Q: The target is a Sesamum Gag-pol polyprotein, possibly a single domain of it: MSKNPLTAILEANIFNGTNYNDWLQNLRIVLDFENQTYVLDRSLPRALPEESTHEERLTFEKWLEDNRKVRSIVLRSMTNDIQKQYDRHDDVQSIMLRMSQIYAVPDQHIRYAATKAFFGTKMIEGSSVQEHGVKMLSLMEKLKDLKANLEKETYIDVILQSLPPSFDSFIMNYNMNGLDKDFHELINMFSRVRGND

The starting minibinder has 87 residues: MDERLREAIEEIVEYAERNSDAKEVIKYGAEKLSEYVRELDDNGEEVSEEDQEALYMLSYEFQELRKNPLDPGAVSEFAENLKILLQ

Folding the sequences together gives this model.
Amino acid sequence: MSKNPLTAILEANIFNGTNYNDWLQNLRIVLDFENQTYVLDRSLPRALPEESTHEERLTFEKWLEDNRKVRSIVLRSMTNDIQKQYDRHDDVQSIMLRMSQIYAVPDQHIRYAATKAFFGTKMIEGSSVQEHGVKMLSLMEKLKDLKANLEKETYIDVILQSLPPSFDSFIMNYNMNGLDKDFHELINMFSRVRGND
Amino acid sequence: MDERLREAIEEIVEYAERNSDAKEVIKYGAEKLSEYVRELDDNGEEVSEEDQEALYMLSYEFQELRKNPLDPGAVSEFAENLKILLQ
């Protein structure tokens, strides 16, 4: 049996308390390879009744084995300090529930924060317009990934409004001429106008 | 906000104001967060709804700093955003 080739993803991005969402995404990819992701979402079964069928006992034993394997993967993908903190939990789901309460960033919260940042970020006069443009594009892409459903024109309007007063003539020209550039072209135009980068 | 969480955030902000290396700031911040979480878990304490929101924002700010660690001003922006949590 070949080793799961995806475990290197977890080794490259050890969980240290600051990277839960990225770590969890990688963990799910690794576990999906062996159809073990269900262990993250199901609690450890209560004791089997003595009347359990053979099939029920096999299912229970498979769950216990999958839980042990996933628990090992989860704990080894953490820093030693965090690993010690969770080492006493036998049930992977209870580990994940506690971690999500503390370290997770819910999609709604990410969207709210990205919206605030996108609409509120302003370029400081004299700073790098190319760096500012890249930051605004990153926020835009995050909002698109979170299905904010904003029109292209709205994204462009916010990006233009984030520019300092020294760009007022550029903005006036852009709007008066009905320009409709893609976002990378727009950022390139900023750099040509000022040469500040 | 729980005083222990407030202190952890304040220490992270102070460190970030003195150090512009995003990797070191993330390392320091992770250690302070871990100390707070360990104390909660050792005492069997739950996180209040207010503090859970602060933790969401803290985790978001770590995530953003990790993605763009070499961006000019990334660490100072991180510190300023964390200061908002302290208000």
């Amino acid at each position: 049996m070949s080793k799961n080739p995806l475990t290197a993803i977890l080794e490259a991005n050890i969980f240290n308390g600051t990277n839960y969402n990225d770590w969890l995404q990688n963990l799910r990819i690794v576990l999906d390879f062996e159809n073990q992701t269900y262990v993250l979402d199901r609690s450890l079964p209560r004791a089997l009744p003595e009347e359990s069928t053979h099939e029920e006992r096999l299912t229970f034993e498979k769950w216990l084995e999958d839980n042990r394997k996933v628990r090992s993967i989860v704990l080894r993908s953490m820093t030693n300090d965090i690993q010690k903190q969770y080492d006493r939990h036998d049930d992977v789901q209870s580990i994940m529930l506690r971690m999500s309460q503390i370290y997770a960033v819910p999609d709604q919260h990410i969207r709210y924060a990205a919206t605030k940042a996108f609409f509120g970020t302003k370029m400081i006069e004299g700073s790098s317009v190319q760096e500012h443009g890249v930051k605004m594009l990153s926020l835009m892409e995050k909002l698109k990934d979170l299905k904010a459903n904003l029109e292209k024109e709205t994204y462009i309007d916010v990006i233009l409004q984030s520019l300092p007063p020294s760009f007022d003539s550029f903005i006036m020209n852009y709007n008066m001429n009905g320009l409709d550039k893609d976002f990378h072209e727009l950022i390139n135009m900023f750099s040509r106008v000022r040469g500040n980068d | 906000m729980d005083e222990r969480l407030r202190e952890a955030i304040e220490e992270i902000v102070e460190y970030a104001e003195r150090n512009s290396d995003a990797k070191e700031v993330i390392k320091y911040g992770a250690e302070k967060l871990s100390e707070y979480v360990r104390e909660l878990d050792d005492n069997g304490e739950e996180v209040s709804e207010e503090d859970q929101e602060a933790l969401y924002m803290l985790s978001y700010e770590f995530q953003e700093l990790r993605k763009n660690p070499l961006d000019p001003g990334a660490v100072s922006e991180f510190a300023e955003n964390l200061k908002i949590l302290l208000q």

How does it sit?

A: The structures and binding outcomes here are all predictions, with no measurements behind them. Binder helices 2 and 3 form most of the interface. Their L33, V37, Y56 and Y60 cover the target's stretch from I102 to A113, while I26, F62 and R66 surround target T18. Salt bridges reach target R98, K135 and K142.

Q: In the first round, do the binder substitutions E45→Y and Y60→L reduce affinity?

A: Yes, predicted affinity falls. Y60 lies against target V105, I110 and A113 and hydrogen-bonds to K142; the shorter leucine holds no steady contact, and the pose shifts. Position 45 keeps its backbone bond to target R98, so losing Y60 seems the likelier cause.

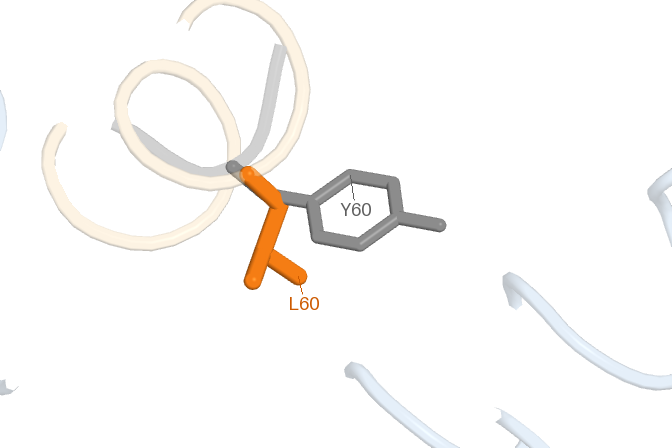
Y60→L, with the old binder laid onto the new pose, the old side chain gray and the new orange; target residues, blue in other close-ups, are too distant to appear. Dashes in these pictures mark polar contacts in a single prediction; only those that persist from model to model count as bonds in the text.

Q: Which way does binding move with M57→G and F62→I?

A: Downward, as modelled, so the start remains the incumbent. M57 only grazes target H109 and A113, glycine still grazes H109, and isoleucine keeps position 62 against target T18. Hydrogen bonds from binder E53 and R66 to target H109 and T18 disappear, which may contribute.

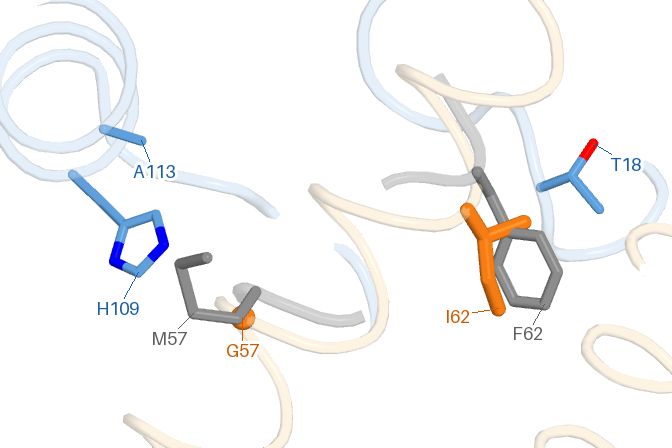
F62→I and M57→G, with target T18, H109 and A113.

Q: Does D41→N with M57→G help or hurt?

A: It helps predicted binding, and this becomes the incumbent. Neutral asparagine trades the salt bridge with target R98 for a hydrogen bond, keeps one to Q85 and adds one to Y86. Binder Y60 also settles against target H109. Either substitution could be responsible.

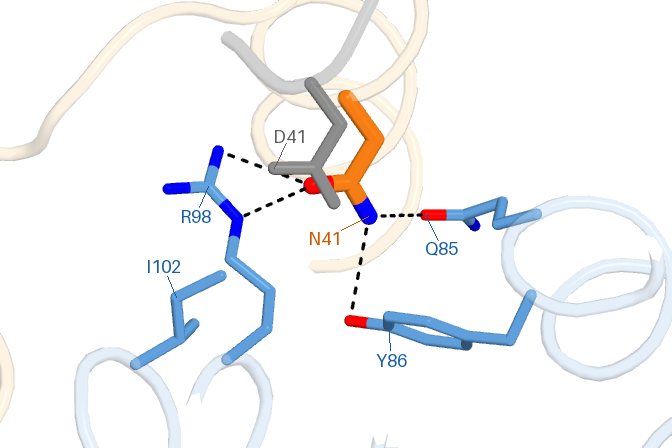
D41→N, with target Q85, Y86, R98 and I102.

Q: Do A30→L and V37→W reduce affinity?

A: Yes, the predicted drop is large, and no reliable pose emerges. In the incumbent, A30 skims target N16 and T18, and V37 rests on target I102 and Y103. Larger side chains plausibly leave helix 2 too bulky to fit.

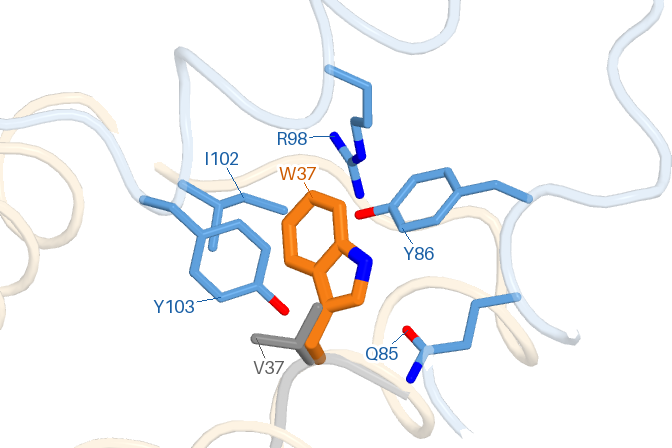
V37→W laid onto the earlier pose, with target Q85, Y86, I102 and Y103.

Q: What direction does binding take with I26→L and R38→E?

A: Steeply downward in the prediction, again without a dependable pose. The incumbent's I26 touches target T18, while its R38 pairs with target D81 and leans on Q85. Glutamate could turn that attraction into repulsion, though leucine's different branching may also matter.

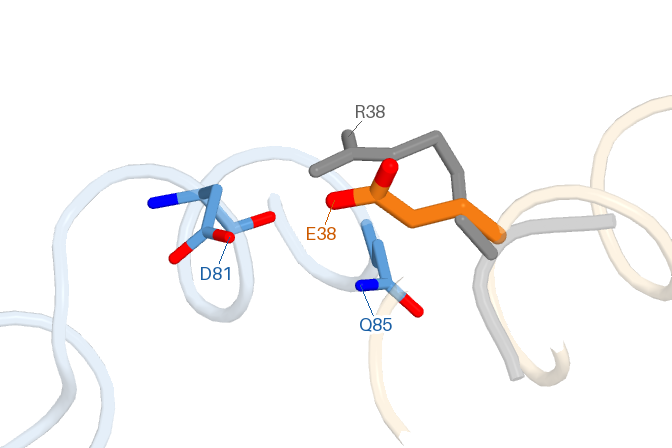
R38→E laid onto the earlier pose, with target D81 and Q85.

Q: Do L33→Q and F62→Y help or hurt?

A: Neither: computed binding is about the same, and the incumbent stays. Glutamine still meets target Y103 and tyrosine still meets T18, suggesting that both sites tolerate added polarity.

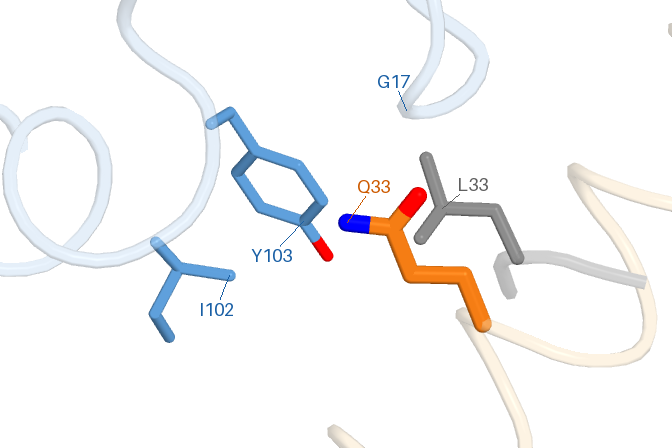
L33→Q, with target G17, I102 and Y103.

Q: Does V37→A with N41→D lower affinity?

A: No, it raises predicted affinity, and both carry forward. Alanine gives up target Y103 but keeps I102, and its backbone bonds to Q85. Aspartate exchanges asparagine's hydrogen bonds for salt bridges with target R88 and R98 and a bond to H89. The starting D41 bridges only to R98, so the smaller neighbour may let it reach more of this basic patch.

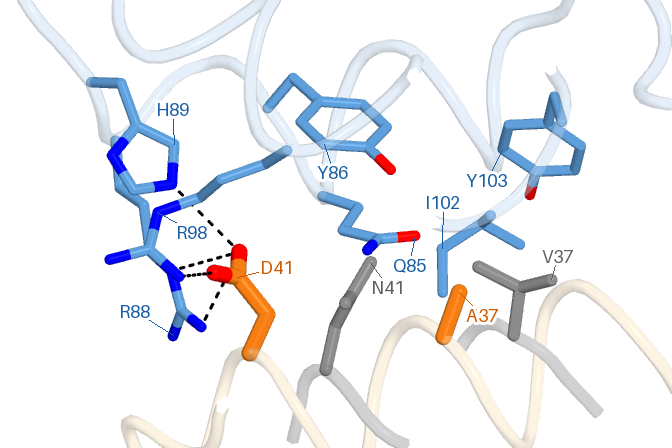
N41→D and V37→A, with target Q85, R88, H89, R98 and I102.

Q: Which way does binding go with L33→D and Q52→I?

A: No real change is predicted, so neither is kept. Aspartate largely withdraws from target I102 and Y103, and isoleucine cannot make glutamine's hydrogen bond to the target Q101 backbone. New bonds from binder S34 and S59 to target Y103 may compensate.

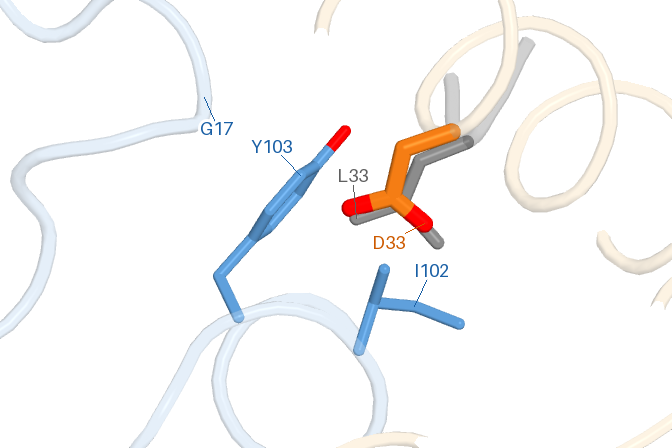
L33→D, with target G17, I102 and Y103.

Q: Do D41→W and Y56→L help or hurt?

A: They hurt modelled binding badly, leaving no trustworthy pose. Bulky, uncharged tryptophan cannot replace the salt bridges to target R88 and R98, and leucine lacks the ring that covers target P106 and H109. This round cannot separate the two effects.

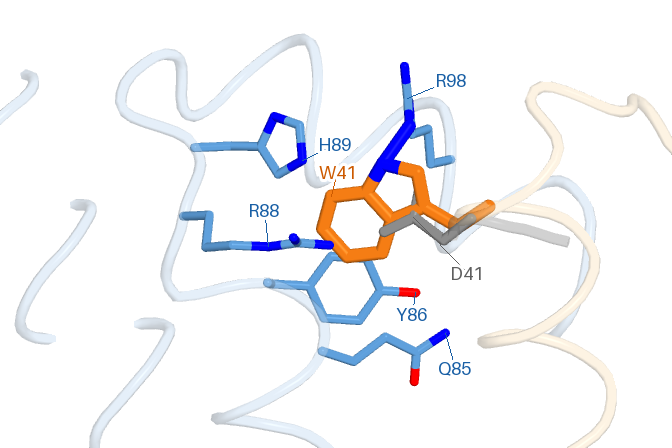
D41→W, with target Q85, R88, H89 and R98.

Q: Do V47→F and K67→E weaken binding?

A: Yes, the expected loss is large. Phenylalanine firms up a marginal contact with target Q101, but glutamate puts a negative charge near target D22, which lysine only brushes. Repulsion is a plausible cause, as is binder D41's loss of target R88 and H89.

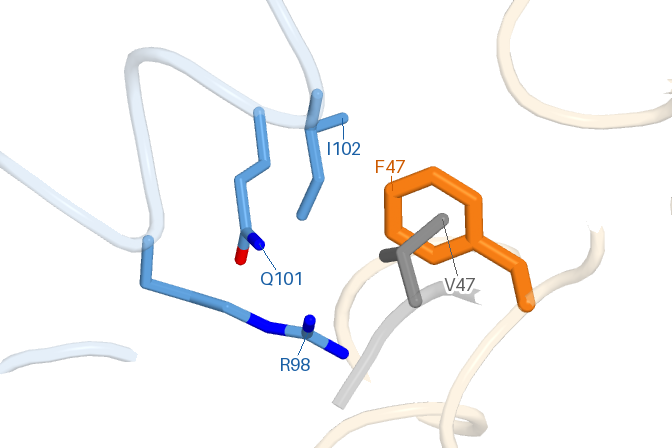
V47→F, with target R98, Q101 and I102.

Q: For L55→V with S59→L, what is the direction of any change?

A: Sharply downward, as computed. The shorter valine nearly loses target I102. Leucine at 59 touches target Y103 and V105 but lacks the hydroxyl that bonds to the I102 backbone. Binder L33 and Y36 also leave I102, suggesting disturbed packing around that residue.

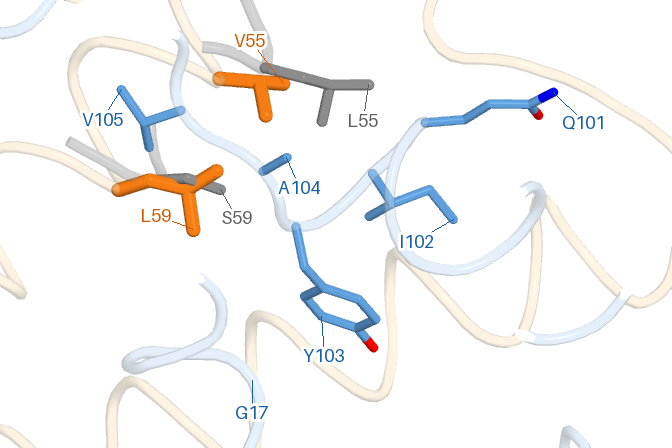
S59→L and L55→V, with target I102, Y103 and V105.

Q: Do D21→N and L33→R help or hurt?

A: Neither, by prediction, and the incumbent stands. Position 21 has no lasting target contact either way. Arginine's long side chain preserves the packing on target I102 and Y103 and adds hydrogen bonds to the G17 and I102 backbones, with no evident benefit.

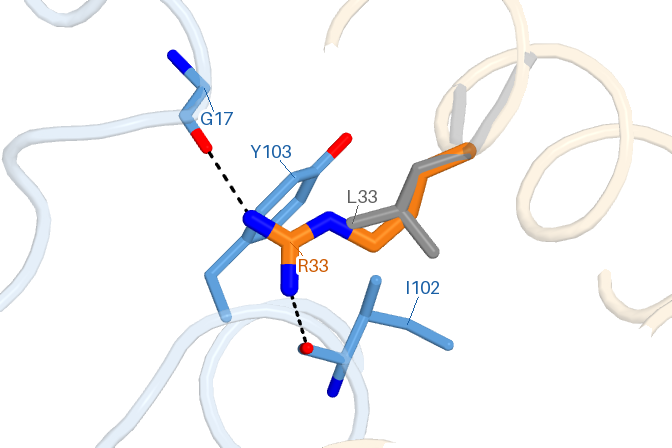
L33→R, with target G17, I102 and Y103.

Q: Do D41→S and D42→H reduce affinity?

A: Yes, predicted affinity drops greatly, and no convincing pose remains. Both aspartates pair with target R88, and D41 also engages target R98 and H89. Removing both charges probably releases an important anchor.

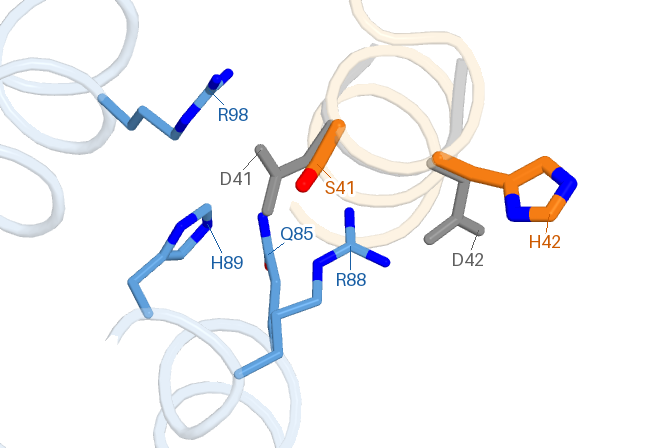
D41→S and D42→H laid onto the earlier pose, with target R88, H89 and R98.

Q: Where does binding move with F62→I and P72→S?

A: Upward in the prediction, making a new incumbent. Isoleucine keeps the contact with target T18, while serine loses proline's with E131. Binder A30 and V47 gain packing on target G17 and Q101. These small shifts do not clearly explain the gain, and F62→I also appears in the losing second round, so it cannot take the credit alone.

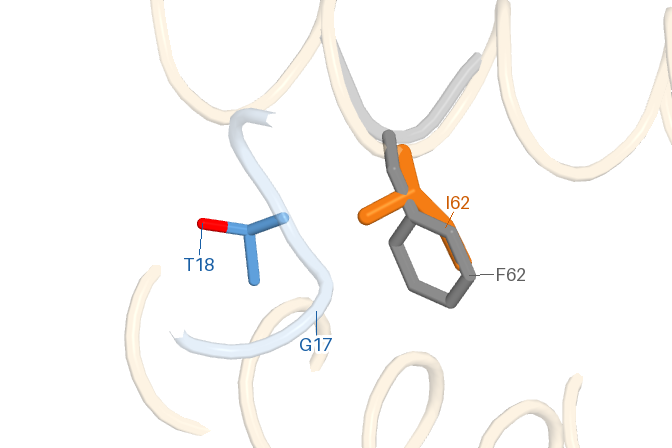
F62→I, with target G17 and T18.

Q: Do L33→K and R38→Q help or hurt?

A: They hurt predicted binding. Lysine still lies on target I102 and Y103, but glutamine loosens arginine's contact with Q85, and binder A30, Y36 and V47 lose their packing. Given the tolerance at 33, R38→Q is the likelier cause.

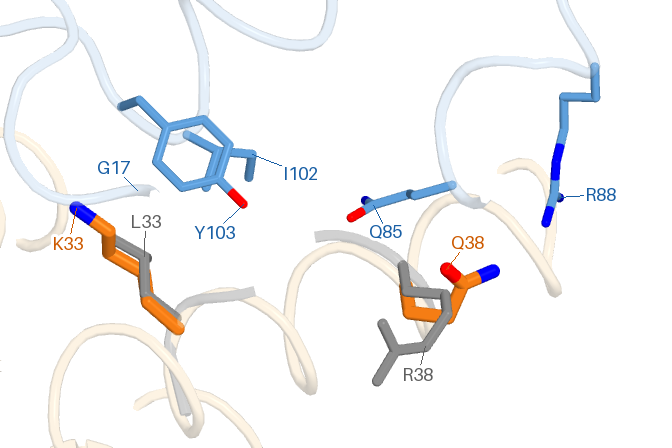
L33→K and R38→Q, with target Q85, R88, I102 and Y103.

Q: Which design is best overall?

A: The incumbent from round fourteen, predicted to bind far better than the start. It carries V37→A, M57→G, F62→I and P72→S, with D41 restored: MDERLREAIEEIVEYAERNSDAKEVIKYGAEKLSEYARELDDNGEEVSEEDQEALYGLSYEIQELRKNPLDSGAVSEFAENLKILLQ

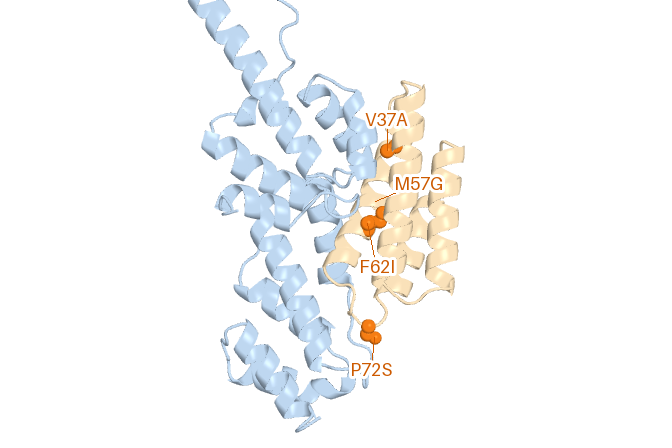
The final complex, with the target pale blue, the binder pale orange and side chains that differ from the start as orange spheres.

Q: What does this target want from a binder?

A: The predictions favor aspartates at binder positions 41 and 42, facing the target's basic patch around R88 and R98, with a small residue at 37 and arginine at 38. On helix 3, they favor tyrosines at 56 and 60 over the target's V105 to A113 surface, serine at 59 to bond with its backbone, and a side chain at 62 that packs against T18. Binder E64, K67 and E77 supply opposite charges to target K142, D22 and K135, while position 33 accepts varied chemistry.

They disfavor added bulk at 30, 37, 41 and 59, acids at 38 and 67, and smaller side chains at 55, 56 and 60. Because the substitutions come in pairs, each of these single-position preferences is an inference.